The starting design is a 94-residue minibinder that lays a beta strand along the surface of thymidylate kinase from Candidatus Saccharibacteria, supported by its other strands and a helix. All structures and binding effects described here are computed, not measured.

Target sequence: MITRGRYIVIEGNDGTGKSTQVRLLQTYFHKQGYSVVTVEEPGGGSVFTTPVARYLRTIIKNGQLQRDPEINLALFSAARRELWQHSIAPALEQGAVVLAARNYLSTLAYQGYGEGLNLDHIRKTTTLFTDARYMAPDHVVILTMNDDAERKRRLAKRSNSAHLDAFESRADDFQHRVNNGYAALARDMALPVVECIAPDHRKTPAEIQAEILQIIS

Starting design: MSVEEIVREAAAKELKKMLEKLGPNAKVQQKMSQQGERAAFLLVISVKDKEGEVEEIASAFAYYYKEDDSEEKIRKQVAELVKEALEEMVKELR

The two are predicted to dock like this:
């Protein structure tokens, strides 16, 4: 008898702690006796990436290459097909837990709400390159951080903040659209949200993990 | 020898090589299924750290072949794919 795999996606804007939560969940599911494959689209984690997916990731990650948002959609969609067909779907078939940081919701948030691409076009293209099972994970949890100053503070610690004001002020409208995009996606798709900031304190990674576990259990 | 046996044998050989490379504190395991001209693998590397805690990494992939592919071609392609996957998994270990 084949045990069904679980496909779990943690989504959210940069700085919400997706990678930390994927790592904590990996430890949790390991202790429960599951094999765990981790993914960070367009490539990363323990998931096997084909040579094609690796080259696509190199192009996607190069911010110096000017390109239209439609080209980004095509590049992400091709990388998704490679990851899905050759790696994620096989992991699920073998009964593994697949923990993904990001999926096509990132393209809806960044290329759709952020850059103005048509959302239906993104959905149709993604479905064409993948399938209905990719489009409907067993769980999707969106991490939010409603204190944008704290998000910026976390980012500044990594980059030595002297130059962030110039870049950050120009990027603020884009990031605001992305944040609004995630809120809209959560509402429109009835997806659970875990807010990283409590009314009286900043939640620890363990507190956030506990909320995620309550949602996916 | 069936294609399933050829694929399984070629993969097992690469797992043994990786285990020898990693040493006695490691385990390298596989789970494989085959349906038609597609073999799906789940590979697991476990390594015991200096405090006795086990670190585990898993990865999975599918190998596709044609029914009329030669035994030699299948063995070679499976070996190359499994070797590459195991090597990438090792890079993710600490």
């Amino acid at each position: 008898m084949i045990t069904r795999g679980r496909y779990i996606v943690i989504e959210g804007n940069d700085g919400t702690g997706k990678s930390t939560q994927v790592r904590l969940l990996q430890t949790y599911f390991h202790k429960q006796g599951y094999s765990v494959v981790t993914v960070e689209e367009p490539g990363g984690g323990s998931v096997f990436t084909t040579p094609v997916a690796r080259y696509l990731r190199t192009i996607i990650k190069n911010g110096q290459l000017q390109r239209d948002p439609e080209i980004n959609l095509a590049l992400f969609s091709a990388a998704r097909r490679e990851l899905w067909q050759h790696s994620i779907a096989p992991a699920l078939e073998q009964g593994a837990v697949v923990l993904a940081a990001r999926n096509y919701l990132s393209t809806l948030a960044y290329q759709g709400y952020g850059e103005g691409l048509n959302l239906d076009h993104i959905r149709k293209t993604t479905t064409l390159f993948t399938d209905a099972r990719y489009m409907a994970p067993d769980h999707v949890v969106i991490l939010t951080m409603n204190d944008d100053a704290e998000r910026k503070r976390r980012l500044a610690k990594r980059s030595n903040s002297a130059h962030l004001d110039a870049f950050e002020s120009r990027a603020d409208d884009f990031q605001h659209r992305v944040n609004n995009g995630y809120a809209a996606l959560a509402r429109d798709m009835a997806l659970p949200v875990v807010e990283c900031i409590a009314p009286d304190h900043r939640k620890t990674p363990a507190e956030i993990q506990a909320e995620i576990l309550q949602i996916i259990s | 020898m069936s294609v399933e046996e050829i694929v399984r044998e070629a993969a097992a050989k690469e797992l043994k090589k990786m285990l020898e490379k990693l040493g006695p504190n490691a385990k390298v395991q596989q789970k494989m299924s085959q349906q038609g001209e597609r073999a799906a693998f789940l590979l697991v590397i476990s390594v015991k750290d200096k405090e006795g805690e086990v670190e585990e990494i898993a990865s999975a992939f599918a190998y596709y072949y044609k029914e009329d592919d030669s035994e030699e071609k299948i063995r070679k392609q499976v070996a190359e794919l499994v070797k590459e996957a195991l090597e990438e998994m090792v890079k993710e270990l600490r």

The binder's third strand, from Glu56 to Tyr64, runs past target His30, Ser46, Phe48, His86 and Pro90. Its first two strands reach target Glu93 and Gln94, while Leu81, Glu84 and Ala85 of its second helix gather around target Phe48. Each mutant is made from and compared with the baseline, the best design so far, and every change is in the binder.

The predicted result for K31F is a large setback. Lys31, on the first strand, hydrogen-bonds to the backbone of target Gln94, and with phenylalanine there the binder can no longer be placed reliably. The ring cannot donate a hydrogen bond, which may be part of the cause.

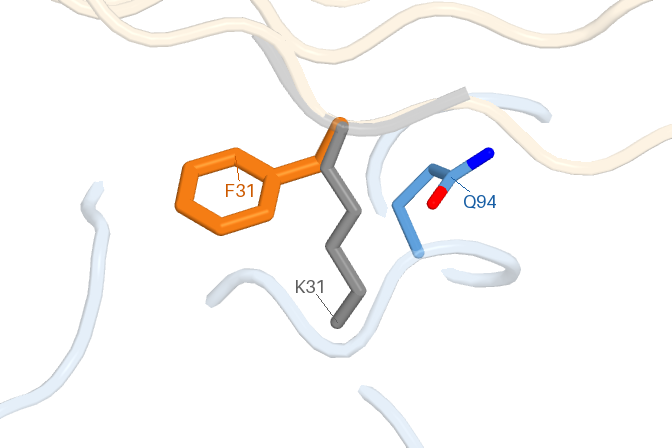
K31F is overlaid on the baseline pose near target Gln94, with the old side chain in gray, the new one in orange and target residues in blue. The close-ups each come from a single predicted structure, whose polar contacts are dashed; only those that persist from model to model count as bonds in the text.

The takeaway for S59G is that modelled binding deteriorates. Ser59, on the third strand, hydrogen-bonds to the backbone of target Ser46 and Phe48, whereas glycine only grazes target Val37 and Ser46. Binder Ala40 gains contact with target Pro90, but this apparently cannot replace a hydroxyl that ties the strand to the target's loop.

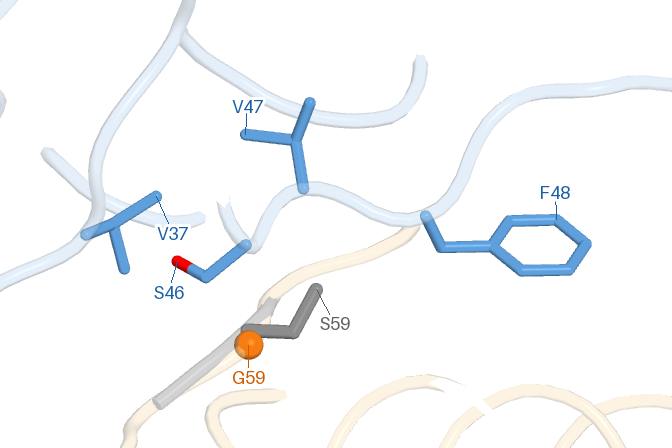
S59G is shown with target Val37, Ser46, Val47 and Phe48.

Predicted affinity following A62N turns out lower. Asparagine keeps this third-strand position's main-chain hydrogen bond with target His86 and its contact with Pro90, and adds a bond to the target backbone at Gln85. The contacts do not explain the decline, though stripping water from the larger, polar side chain may cost more than the new bond returns.

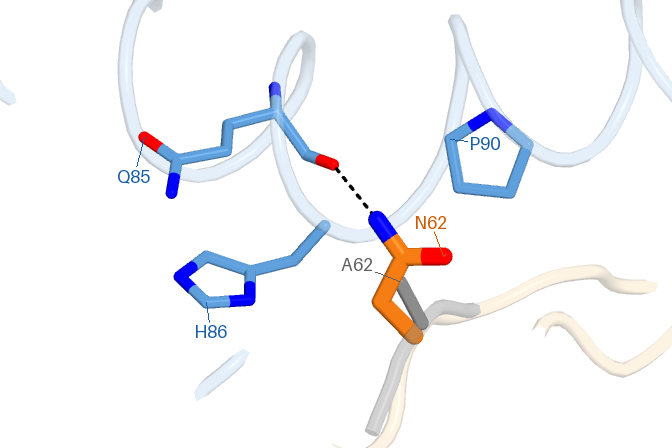
A62N is shown with target Gln85, His86 and Pro90.

In summary, F61V is a predicted improvement. Both the old and the new side chain rest against target Phe48 from the third strand, so the contacts alone give no reason. Valine is beta-branched and favors strands, and it may also fit more easily beside the target's ring. This mutant becomes the baseline.

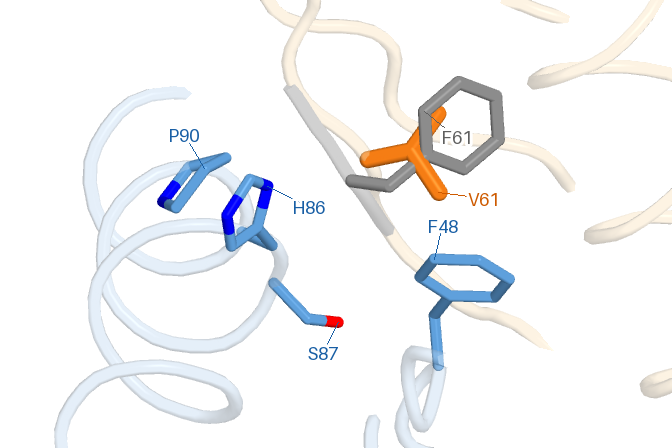
F61V is shown with target Phe48, His86, Ser87 and Pro90.

For A58N, the upshot is that computed binding weakens. The backbone of Ala58, on the third strand, hydrogen-bonds to target Ser46. Asparagine preserves that bond, leans on target Ser35 and bonds to the backbone of target Val36. These additions seemingly fail to pay for bringing a neutral amide into the interface.

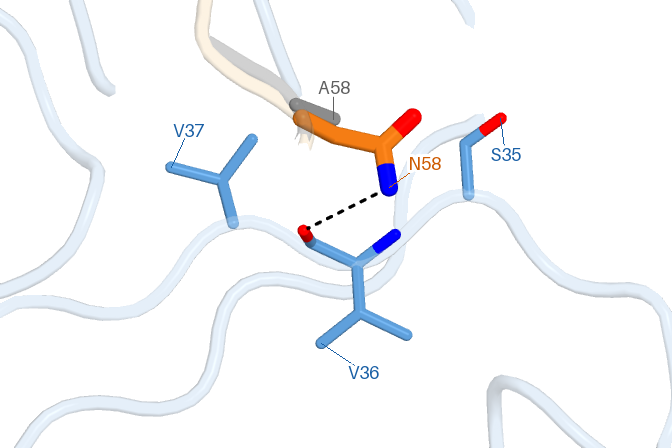
A58N is shown with target Ser35, Val36 and Val37.

Affinity after E84Y is expected to be lower. Glu84, on the second helix, lies against target Phe48 and forms a salt bridge with target Arg54. Tyrosine still meets Phe48 but gives up the charge pair, which is the likely cost. Binder Ala62 also loses its contact with target Pro90.

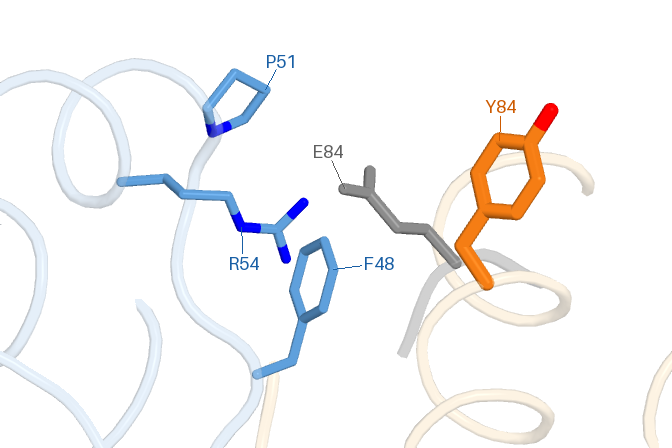
E84Y is shown with target Phe48, Pro51 and Arg54.

E56R amounts to a major predicted setback. Glu56, on the third strand, sits against target His30, and the arginine mutant has no dependable bound arrangement to inspect. A longer, positive side chain plausibly suits the histidine's surroundings much less than an acid does.

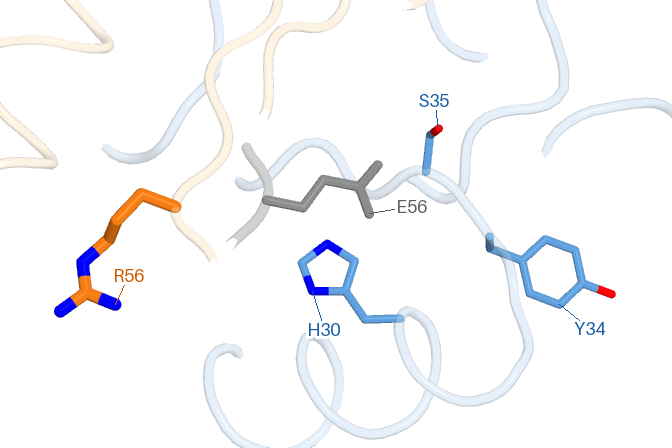
E56R is overlaid on the baseline pose near target His30, Tyr34 and Ser35.

The takeaway for V44Y is that modelled binding deteriorates sharply. Val44, on the second strand, only brushes target Ser35, while tyrosine presses against it and forms a hydrogen bond. The added contact leaves the loss unexplained, although the bulky ring may crowd this edge of the interface.

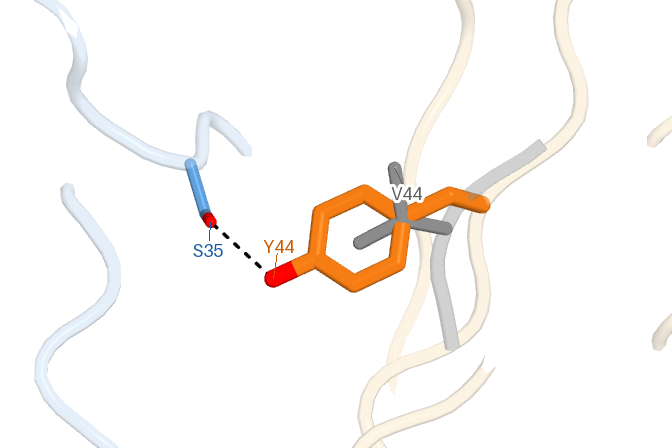
V44Y is shown with target Ser35.

Computed affinity following A62S comes out lower. Serine retains the main-chain bond with target His86, adds a bond to that residue's backbone and settles against it, but no longer rests on target Pro90. Binder Tyr64 also loses a hydrogen bond to the backbone of target Gln85. Together with A62N, this suggests that the position prefers a small nonpolar group to extra hydrogen bonding.

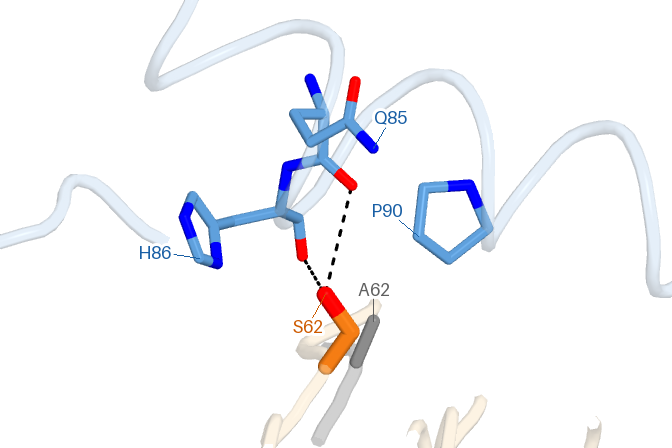
A62S is shown with target Gln85, His86 and Pro90.

In short, R38T is a predicted setback. Arg38 reaches from the second strand to form a salt bridge with target Glu93, whereas threonine makes no lasting contact with the target. Both length and positive charge are probably needed to engage that acid.

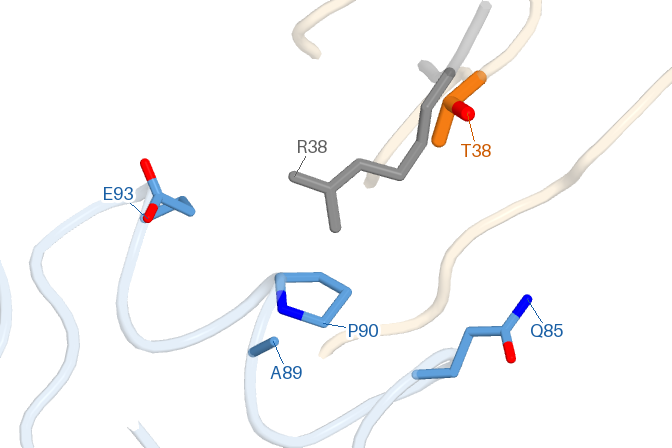
R38T is shown with target Gln85, Ala89, Pro90 and Glu93.

With L42F, binding is predicted to weaken. Leu42, on the second strand, nestles against target Gln94 and Ala96, and phenylalanine extends this to target Ser35 and Ala91. However, binder Lys31 loses its bond to the Gln94 backbone, and binder Ala62 loses contact with target Pro90. The larger ring may gain its contacts by nudging the sheet out of place.

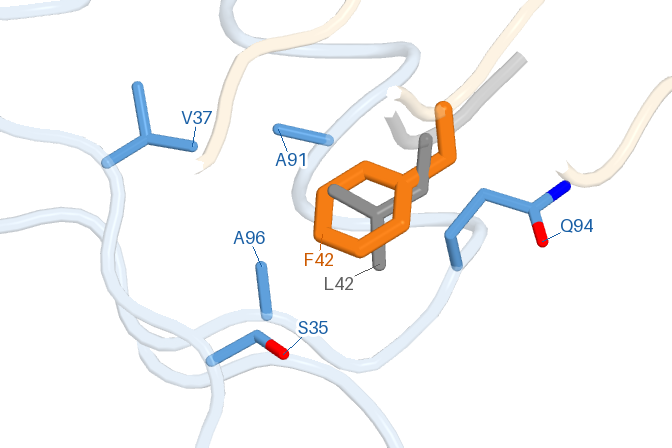
L42F is shown with target Ser35, Val37, Ala91, Gln94 and Ala96.

Predicted affinity following L42A turns out far lower. Once the leucine that meets target Gln94 and Ala96 is trimmed to a methyl group, the binder's placement becomes uncertain. Alanine probably leaves too much of that space empty.

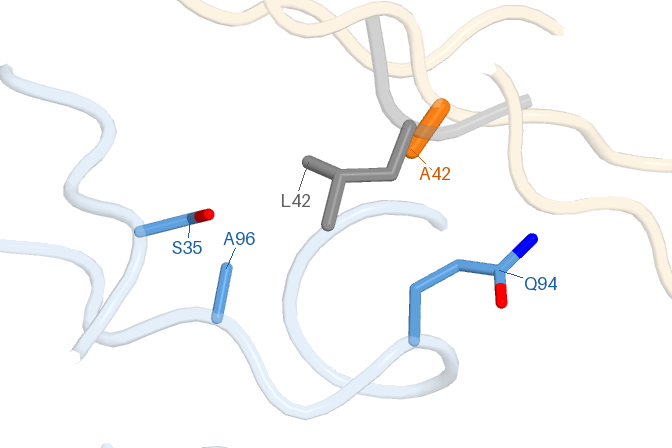
L42A is overlaid on the baseline pose near target Ser35, Gln94 and Ala96.

The computed result for L42Q is a large setback. Glutamine is close to leucine in size, yet no trustworthy complex emerges, so the fate of the contacts with target Gln94 and Ala96 is unknown. Taken together, the changes at binder Leu42 suggest that nonpolar character and moderate size both matter.

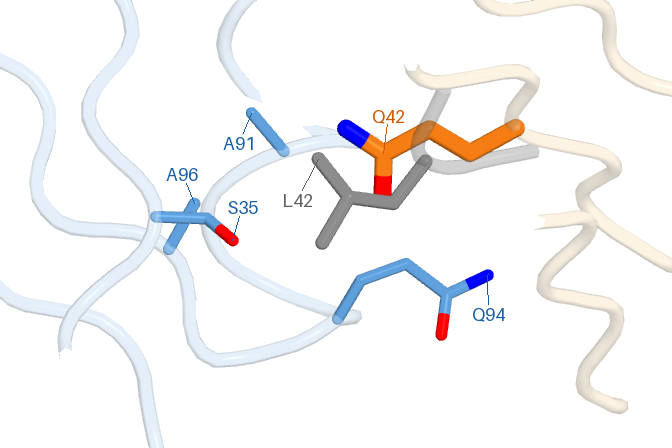
L42Q is overlaid on the baseline pose near target Ser35, Ala91, Gln94 and Ala96.

The takeaway for Y64R is that modelled binding holds about steady. Tyr64, on the third strand, lies along target Gln85 and His86 and hydrogen-bonds to the Gln85 backbone. Arginine keeps no persistent hold on the target, so those contacts appear to add little overall. The baseline retains tyrosine.

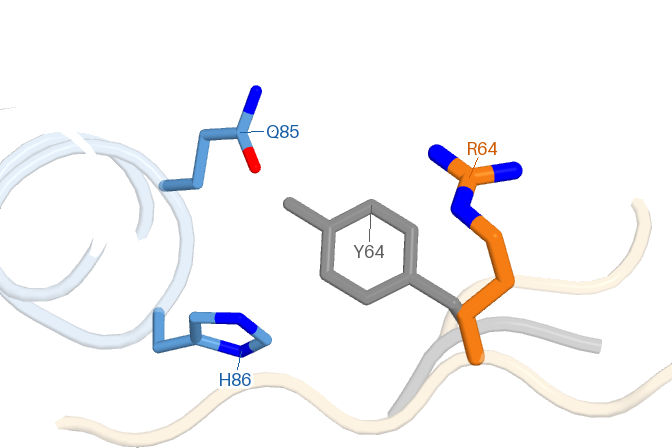
Y64R is shown with target Gln85 and His86.

Expected affinity after Y64N is essentially unchanged. Asparagine only skims target Gln85, giving up the tyrosine's hydrogen bond and its contact with target His86. This again points to a tolerant position, and the baseline stays as it is.

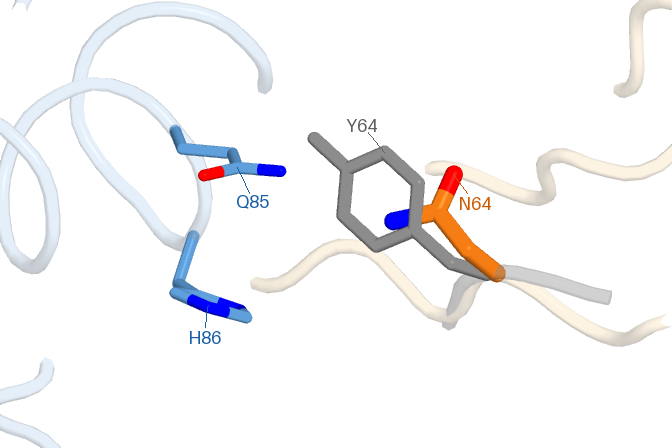
Y64N is shown with target Gln85 and His86.

In summary, A58D is a predicted improvement. Aspartate keeps the backbone bond to target Ser46, fits against target Ser35 and Val36, and hydrogen-bonds to both the Val36 backbone and target His30. Elsewhere, binder Arg38 gains contact with target Pro90, and binder Leu42 trades target Gln94 for Ser35. The similarly shaped asparagine lacks both the negative charge and the His30 bond, so these plausibly account for the difference. This change is carried forward.

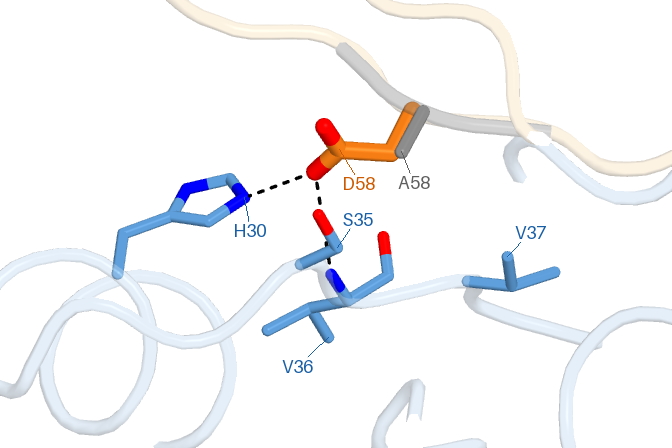
A58D is shown with target His30, Ser35, Val36 and Val37.

The best design overall combines F61V and A58D. It is predicted to bind far better than the starting design, and its interface is modelled with confidence.

Final design: MSVEEIVREAAAKELKKMLEKLGPNAKVQQKMSQQGERAAFLLVISVKDKEGEVEEIDSAVAYYYKEDDSEEKIRKQVAELVKEALEEMVKELR

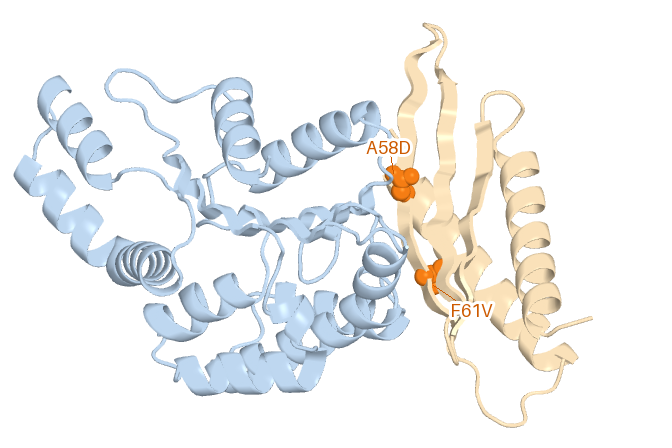
The whole final complex is shown with the target in pale blue, the binder in pale orange and the side chains that differ from the start as orange spheres.

Against this target, the predictions favor a strand whose backbone hydrogen-bonds to target Ser46, His86 and Ser87 and whose middle carries compact side chains. On the binder, that means a serine hydroxyl at 59 for the target loop's backbone, valine over phenylalanine at 61 beside target Phe48, and alanine at 62 against target Pro90. They also favor acids at binder positions 56 and 58 facing target His30, and salt bridges from binder Arg38 to target Glu93 and from binder Glu84 to target Arg54. Binder position 42 does best with a medium-sized nonpolar leucine, while 64 tolerates quite different polar residues.

The predictions disfavor aromatic replacements at binder positions 31, 42, 44 and 84, a small or polar residue at 42, charge reversal at 56, and loss of the hydroxyl at 59 or of either salt bridge. Extra hydrogen bonds are not enough on their own: tyrosine at 44, asparagine at 58, and asparagine or serine at 62 all add them and still lower predicted binding.